The target was the Stress responsive A/B Barrel Domain protein.

Target sequence: MAVEHIVWVKFNDGVSEEKKAELVDGLKGLESKVPGIERFTIGKNFTDRAKGFGLGFVVTLESKEALKVYAEHPEHVKVAVELKANAELMAMDYEF

Starting antibody Fv, numbered sequentially along each chain: VH: QVQLVQSGAEVKKPGSSVKVSCKASGGTFSRLVISWVRQAPGQGLEWMGGIIPRFGTTNYAQKFQGRVTITADESTSTAYMELSSLRSEDTAVYYCARGGERARSFTMAVWGQGTTVTVSS VL: QSVLTQPPSVSEAPRQRVTISCSGSSSNIGLMPVNWYQQLPGKAPKLLIYYYKKRPSGVSDRFSGSKSGTSASLAISGLQSEDEADYYCAALQVINNTWVFGGGTQLTVL

All structures and binding outcomes described here were computed, not measured.

## Step 1: Heavy-chain 31 and 106

The first step paired heavy-chain Arg31→Gln in CDR-H1 with Phe106→Ala in CDR-H3. The starting design, which served as the parent sequence, had no reliable placement on the target, so neither old residue had assignable contacts. The predicted call was reduced binding. The variant, minus a charge and an aromatic ring, also lacked a dependable pose and was set aside.

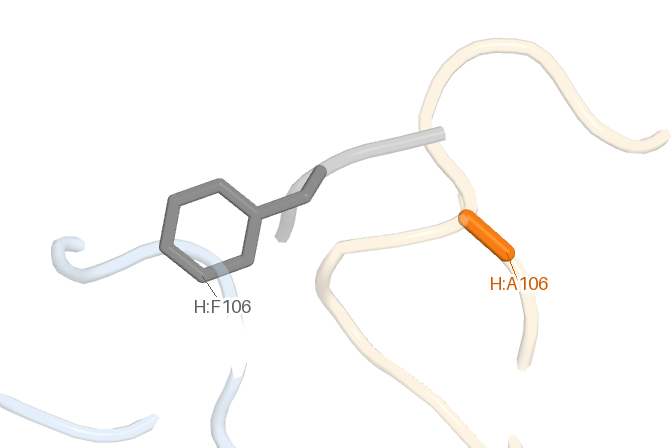
Heavy-chain Phe106→Ala, with the old binder laid onto the new pose, the old side chain gray and the new orange; target residues, blue in close-ups, were too distant to draw. Each close-up shows one of several predicted models, with close polar atoms joined by dashes; the description keeps to bonds found in a majority of the models.

## Step 2: Light-chain 51 and 97

Light-chain Tyr51→Arg in CDR-L2 and Asn97→Leu in CDR-L3 replaced residues whose partners were unknown. Modelled binding worsened, and the parent sequence stood. No trustworthy interface emerged to show whether the added charge or the lost amide mattered.

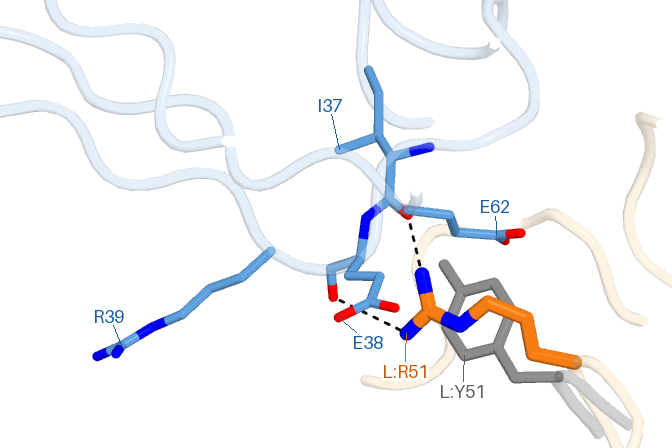
Light-chain Tyr51→Arg with target Ile37, Glu38, Arg39 and Glu62, the old binder laid onto the new pose.

## Step 3: Heavy-chain 106 and light-chain 94

Heavy-chain Phe106→Met accompanied light-chain Val94→Asp in CDR-L3, again without established contacts. The variant was dropped as a weaker predicted binder. Its placement stayed uncertain, leaving the loss unexplained.

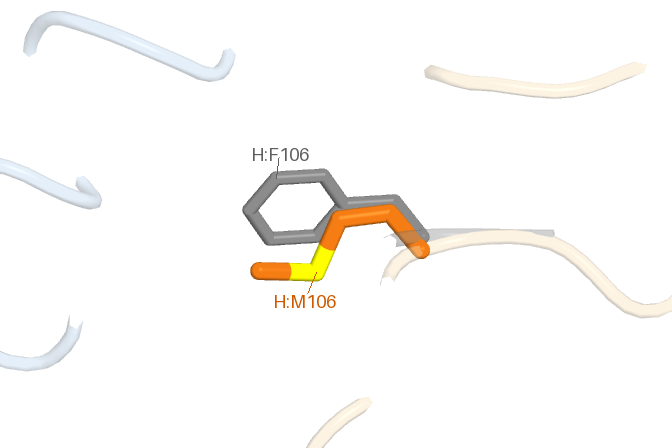
Heavy-chain Phe106→Met, the old binder laid onto the new pose, with no target residue near enough to draw.

## Step 4: Heavy-chain 31

Heavy-chain Arg31→His exchanged a long cation of unknown role for a shorter, mostly neutral ring. The prediction was reduced binding, so arginine stayed. The model was too uncertain to supply a reason.

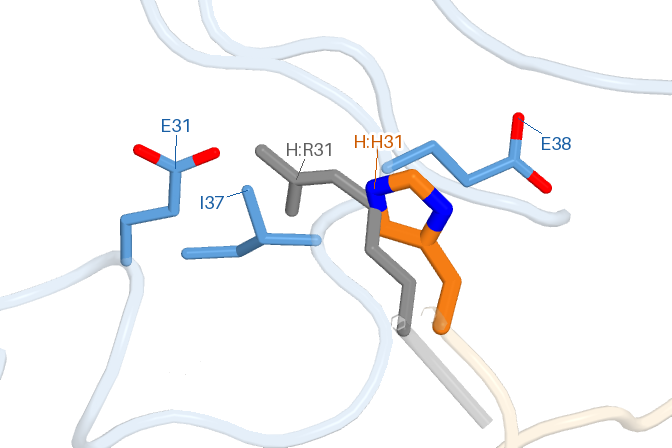
Heavy-chain Arg31→His with target Glu31, Ile37 and Glu38.

## Step 5: Heavy-chain 105

Heavy-chain Ser105→Leu put a bulky hydrocarbon in place of a small polar side chain with no defined partner. Computed binding worsened, and serine was retained. Added size or the missing hydroxyl might have been responsible, but no reliable pose supported either reading.

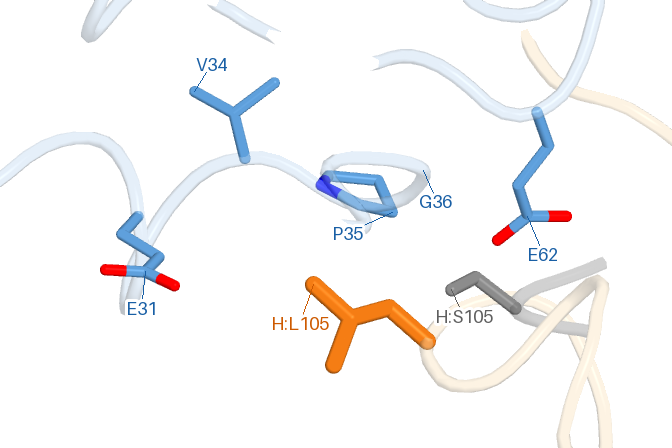
Heavy-chain Ser105→Leu with target Glu31, Val34, Pro35, Gly36 and Glu62.

## Step 6: Heavy-chain 31 and 104

Heavy-chain Arg31→Asn and Arg104→Lys, the latter in CDR-H3, replaced arginines whose contacts were unresolved. This variant was discarded, with weaker binding expected. It too failed to settle on the target, and neither swap could be singled out.

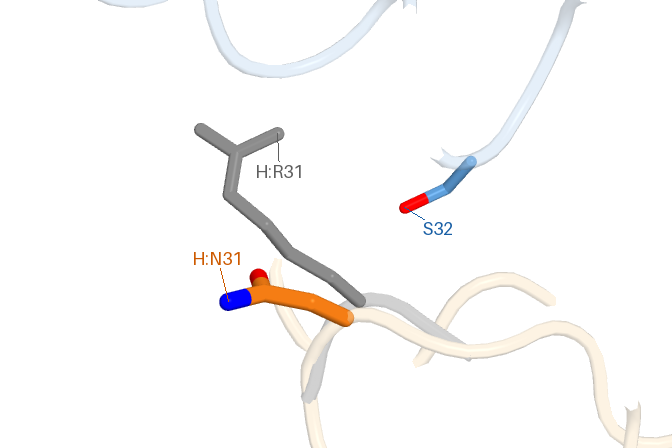
Heavy-chain Arg31→Asn with target Ser32, the old binder laid onto the new pose.

## Step 7: Heavy-chain 106 and light-chain 31

Heavy-chain Phe106→Tyr and light-chain Leu31→Asn in CDR-L1 added polarity at hydrophobic positions with no assigned contacts. The predicted call was weaker binding, and neither swap was kept. The geometry remained too doubtful to interpret.

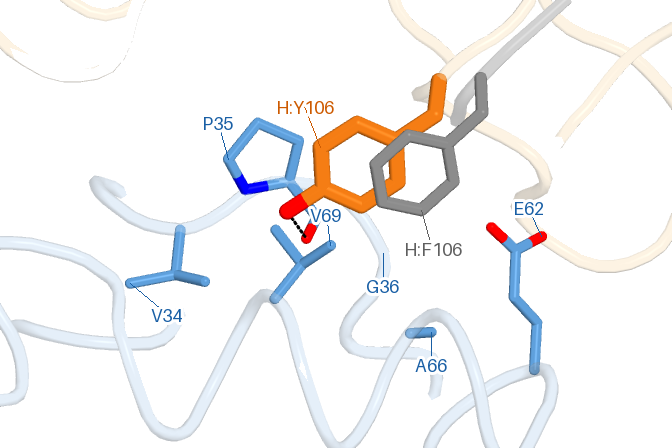
Heavy-chain Phe106→Tyr with target Val34, Pro35, Gly36, Glu62, Ala66 and Val69.

## Step 8: Light-chain 54

Light-chain Lys54→Arg in CDR-L2 conserved the charge of a residue with no known partner. Modelled binding improved, and the variant became the parent sequence.

The antibody now took up a credible pose, in which light-chain Arg54 formed a salt bridge with Glu65 on a target helix. Arginine reaches slightly farther than lysine, and its flat guanidinium group can engage both oxygens of a carboxylate. Since the charge was unchanged, that geometry probably accounted for the gain.

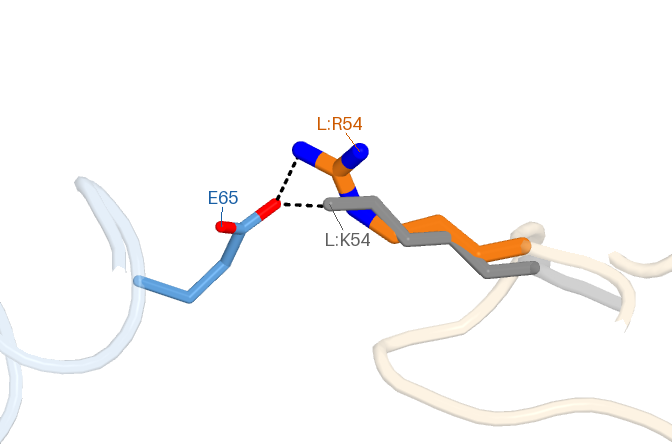
Light-chain Lys54→Arg with target Glu65.

## Step 9: Heavy-chain 33 and 104

Heavy-chain Val33→Ala in CDR-H1 was combined with heavy-chain Arg104→Asn. The valine had made no persistent target contact, while the arginine had hydrogen-bonded through its backbone to target Glu62. The variant was a keeper, predicted to bind better, and both swaps were carried forward.

Heavy-chain Asn104 preserved the backbone bond, the alanine gained no steady partner, and light-chain Val94 lost its contact with target His73. These contacts did not explain the improvement. Smaller side chains may have let the loops settle more comfortably, but neither swap was tested alone.

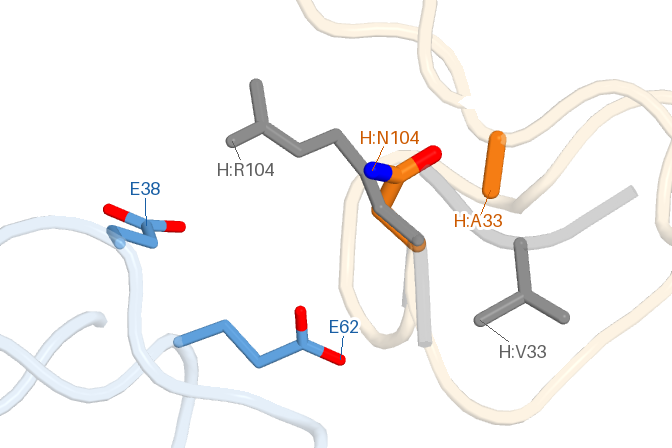
Heavy-chain Arg104→Asn and Val33→Ala with target Glu38 and Glu62.

## Step 10: Light-chain 32 and 52

This step joined light-chain Met32→Phe in CDR-L1 with Tyr52→Asp in CDR-L2. The methionine had rested against target Pro35 and Val69; the tyrosine had no lasting contact. The prediction was enhanced binding, and both swaps entered the parent sequence.

Light-chain Phe32 kept the methionine's partners and also reached target His73. A broad, rigid ring plausibly covered this largely nonpolar patch better than a flexible chain. Light-chain Asp52 had no steady partner, although an indirect contribution could not be excluded.

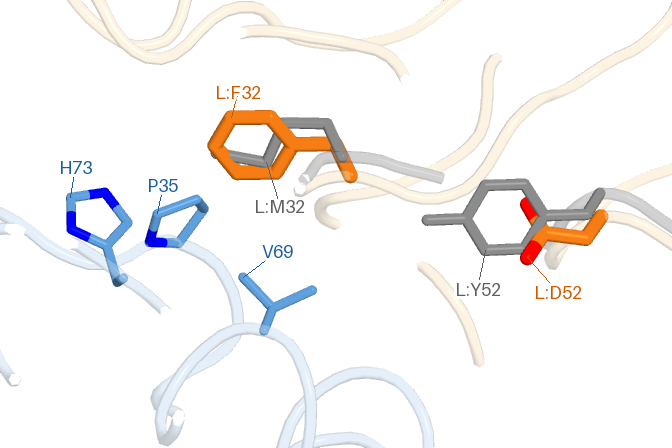
Light-chain Met32→Phe and Tyr52→Asp with target Pro35, Val69 and His73.

## Step 11: Light-chain 97

Light-chain Asn97→Asp altered a residue that had hydrogen-bonded to the backbone of target Lys33 and lain against target Pro35. Computed binding worsened sharply, and the swap was rejected.

The variant could no longer be placed reliably. Aspartate nearly matches asparagine in shape but cannot donate a side-chain hydrogen bond. If the amide had been donating to a backbone carbonyl, the swap would have left a negative charge facing that oxygen.

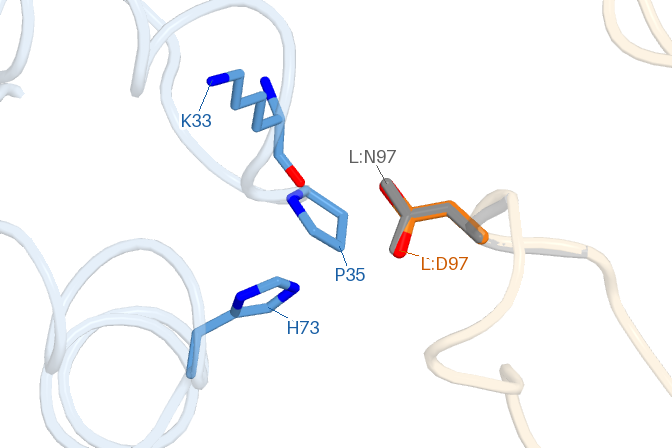
Light-chain Asn97→Asp with target Lys33, Pro35 and His73, the variant laid onto the earlier design's pose.

## Step 12: Heavy-chain 104 and 105

Heavy-chain Asn104→His and Ser105→Ile changed neighbours whose backbones both bonded to target Glu62. The serine had also touched target Pro35 and made side-chain hydrogen bonds to Glu62 and the backbone of Gly36. The variant was dropped, with far poorer predicted binding.

No dependable pose survived. Isoleucine lacks the hydroxyl and adds branched bulk, so it probably disrupted this polar network. That reading agreed with the earlier leucine result, though the histidine may have shared the blame.

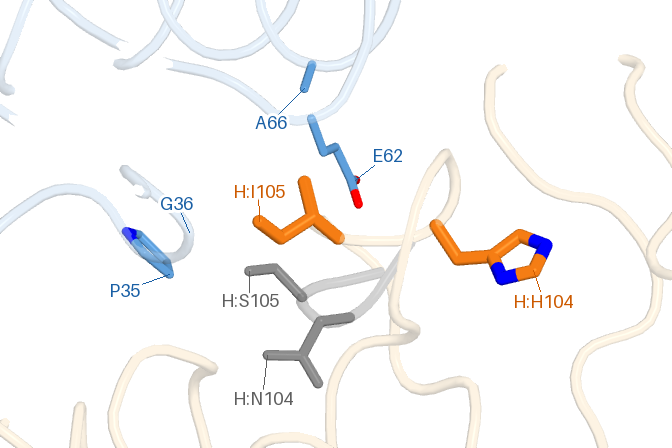
Heavy-chain Ser105→Ile and Asn104→His with target Pro35, Gly36, Glu62 and Ala66.

## Step 13: Heavy-chain 104

Heavy-chain Asn104→Leu replaced a residue that had engaged target Glu62 through its backbone. The predicted call was greatly reduced binding, and asparagine stayed.

Leucine kept the same backbone bond, so the contacts did not account for the loss. A hydrophobic side chain may have been poorly suited to the acidic surroundings, or asparagine may have better supported the loop's shape.

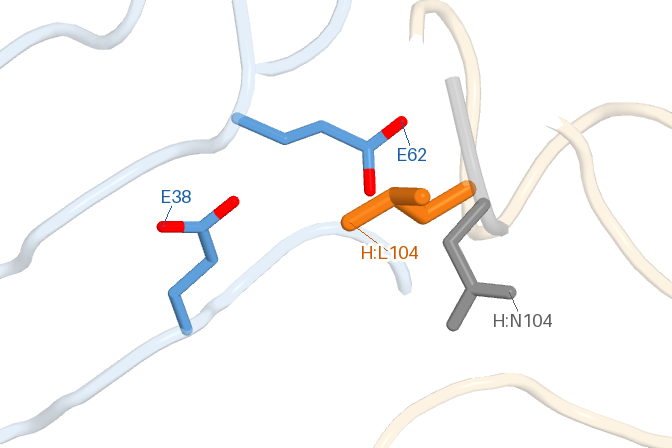
Heavy-chain Asn104→Leu with target Glu38 and Glu62.

## Step 14: Light-chain 33 and 54

Light-chain Pro33→Gly in CDR-L1 was paired with light-chain Arg54→Gln. The proline had leaned on target Val69, and the arginine had formed the salt bridge to target Glu65. Modelled binding worsened greatly, leaving the parent sequence unchanged.

The pose became uncertain. Neutral glutamine could not maintain a salt bridge, while glycine would have removed packing surface and loosened the loop. Either change, or both, could have caused the decline.

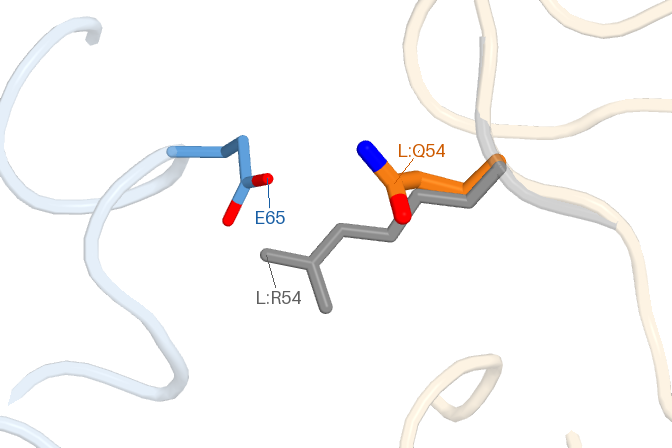
Light-chain Arg54→Gln with target Glu65, the variant laid onto the earlier design's pose.

## Step 15: Heavy-chain 106

Heavy-chain Phe106→Tyr was now made alone. The phenylalanine had nestled among target Pro35, Gly36, Glu62, Ala66 and Val69. The variant was discarded as a much weaker predicted binder.

Adding just a hydroxyl cost the complex its well-defined pose. The site between the target's loops and helix probably offered neither room nor a suitably placed partner for that group. Earlier losses with alanine, methionine and tyrosine fitted a preference for phenylalanine, although each involved another swap.

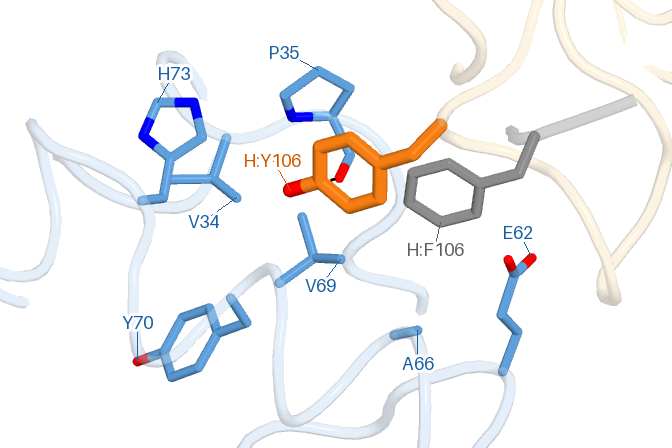
Heavy-chain Phe106→Tyr with target Val34, Pro35, Glu62, Ala66, Val69, Tyr70 and His73.

## Step 16: Heavy-chain 102 and light-chain 97

Heavy-chain Arg102→Lys in CDR-H3 accompanied light-chain Asn97→Asp. The arginine had only grazed target Glu62, whereas the asparagine had engaged target Pro35 and the Lys33 backbone. The prediction was a large loss of binding, and neither swap was kept.

No reliable interface remained. The aspartate had produced a large loss on its own and was the likelier cause; the lysine did not rescue it.

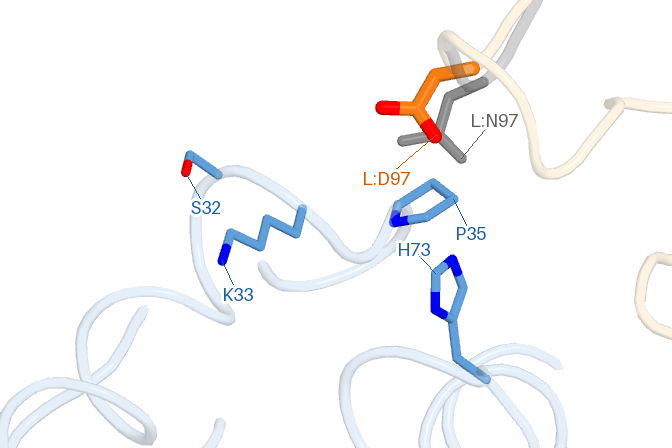
Light-chain Asn97→Asp with target Ser32, Lys33, Pro35 and His73, the variant laid onto the earlier design's pose.

## The resulting design

The best design carried heavy-chain Val33→Ala and Arg104→Asn with light-chain Met32→Phe, Tyr52→Asp and Lys54→Arg. It was predicted to bind far better than the start, and its interface was modelled with moderate confidence.

Final sequence: VH: QVQLVQSGAEVKKPGSSVKVSCKASGGTFSRLAISWVRQAPGQGLEWMGGIIPRFGTTNYAQKFQGRVTITADESTSTAYMELSSLRSEDTAVYYCARGGERANSFTMAVWGQGTTVTVSS VL: QSVLTQPPSVSEAPRQRVTISCSGSSSNIGLFPVNWYQQLPGKAPKLLIYYDKRRPSGVSDRFSGSKSGTSASLAISGLQSEDEADYYCAALQVINNTWVFGGGTQLTVL

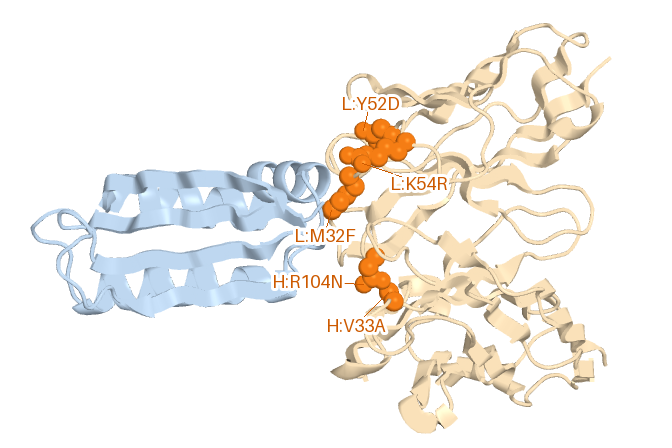
The whole final complex, with the target pale blue, the binder pale orange and side chains differing from the start as orange spheres.

The predictions favored a nonpolar cover over target Pro35 and Val69, supplied by heavy-chain Phe106 and light-chain Phe32, Pro33 and Leu92. Alongside it, light-chain Leu31 lay against target Glu72 and His73, and light-chain Val94 against target Pro74.

Around that cover they favored precisely matched polar groups: arginine at light-chain 54 for target Glu65, a neutral amide at light-chain 97 for the target Lys33 backbone, and a small hydroxyl-bearing residue at heavy-chain 105 for target Gly36 and Glu62. Asparagine suited heavy-chain 104, although its contact ran through the backbone, and light-chain Tyr51 added a hydrogen bond to target Ser63.

The clearest things to avoid, each predicted to be very costly on its own, were aspartate at light-chain 97, leucine at heavy-chain 104 and tyrosine at heavy-chain 106. The predictions also disfavored hydrophobic bulk at heavy-chain 105, histidine at heavy-chain 31, and giving up light-chain Pro33 and Arg54 together.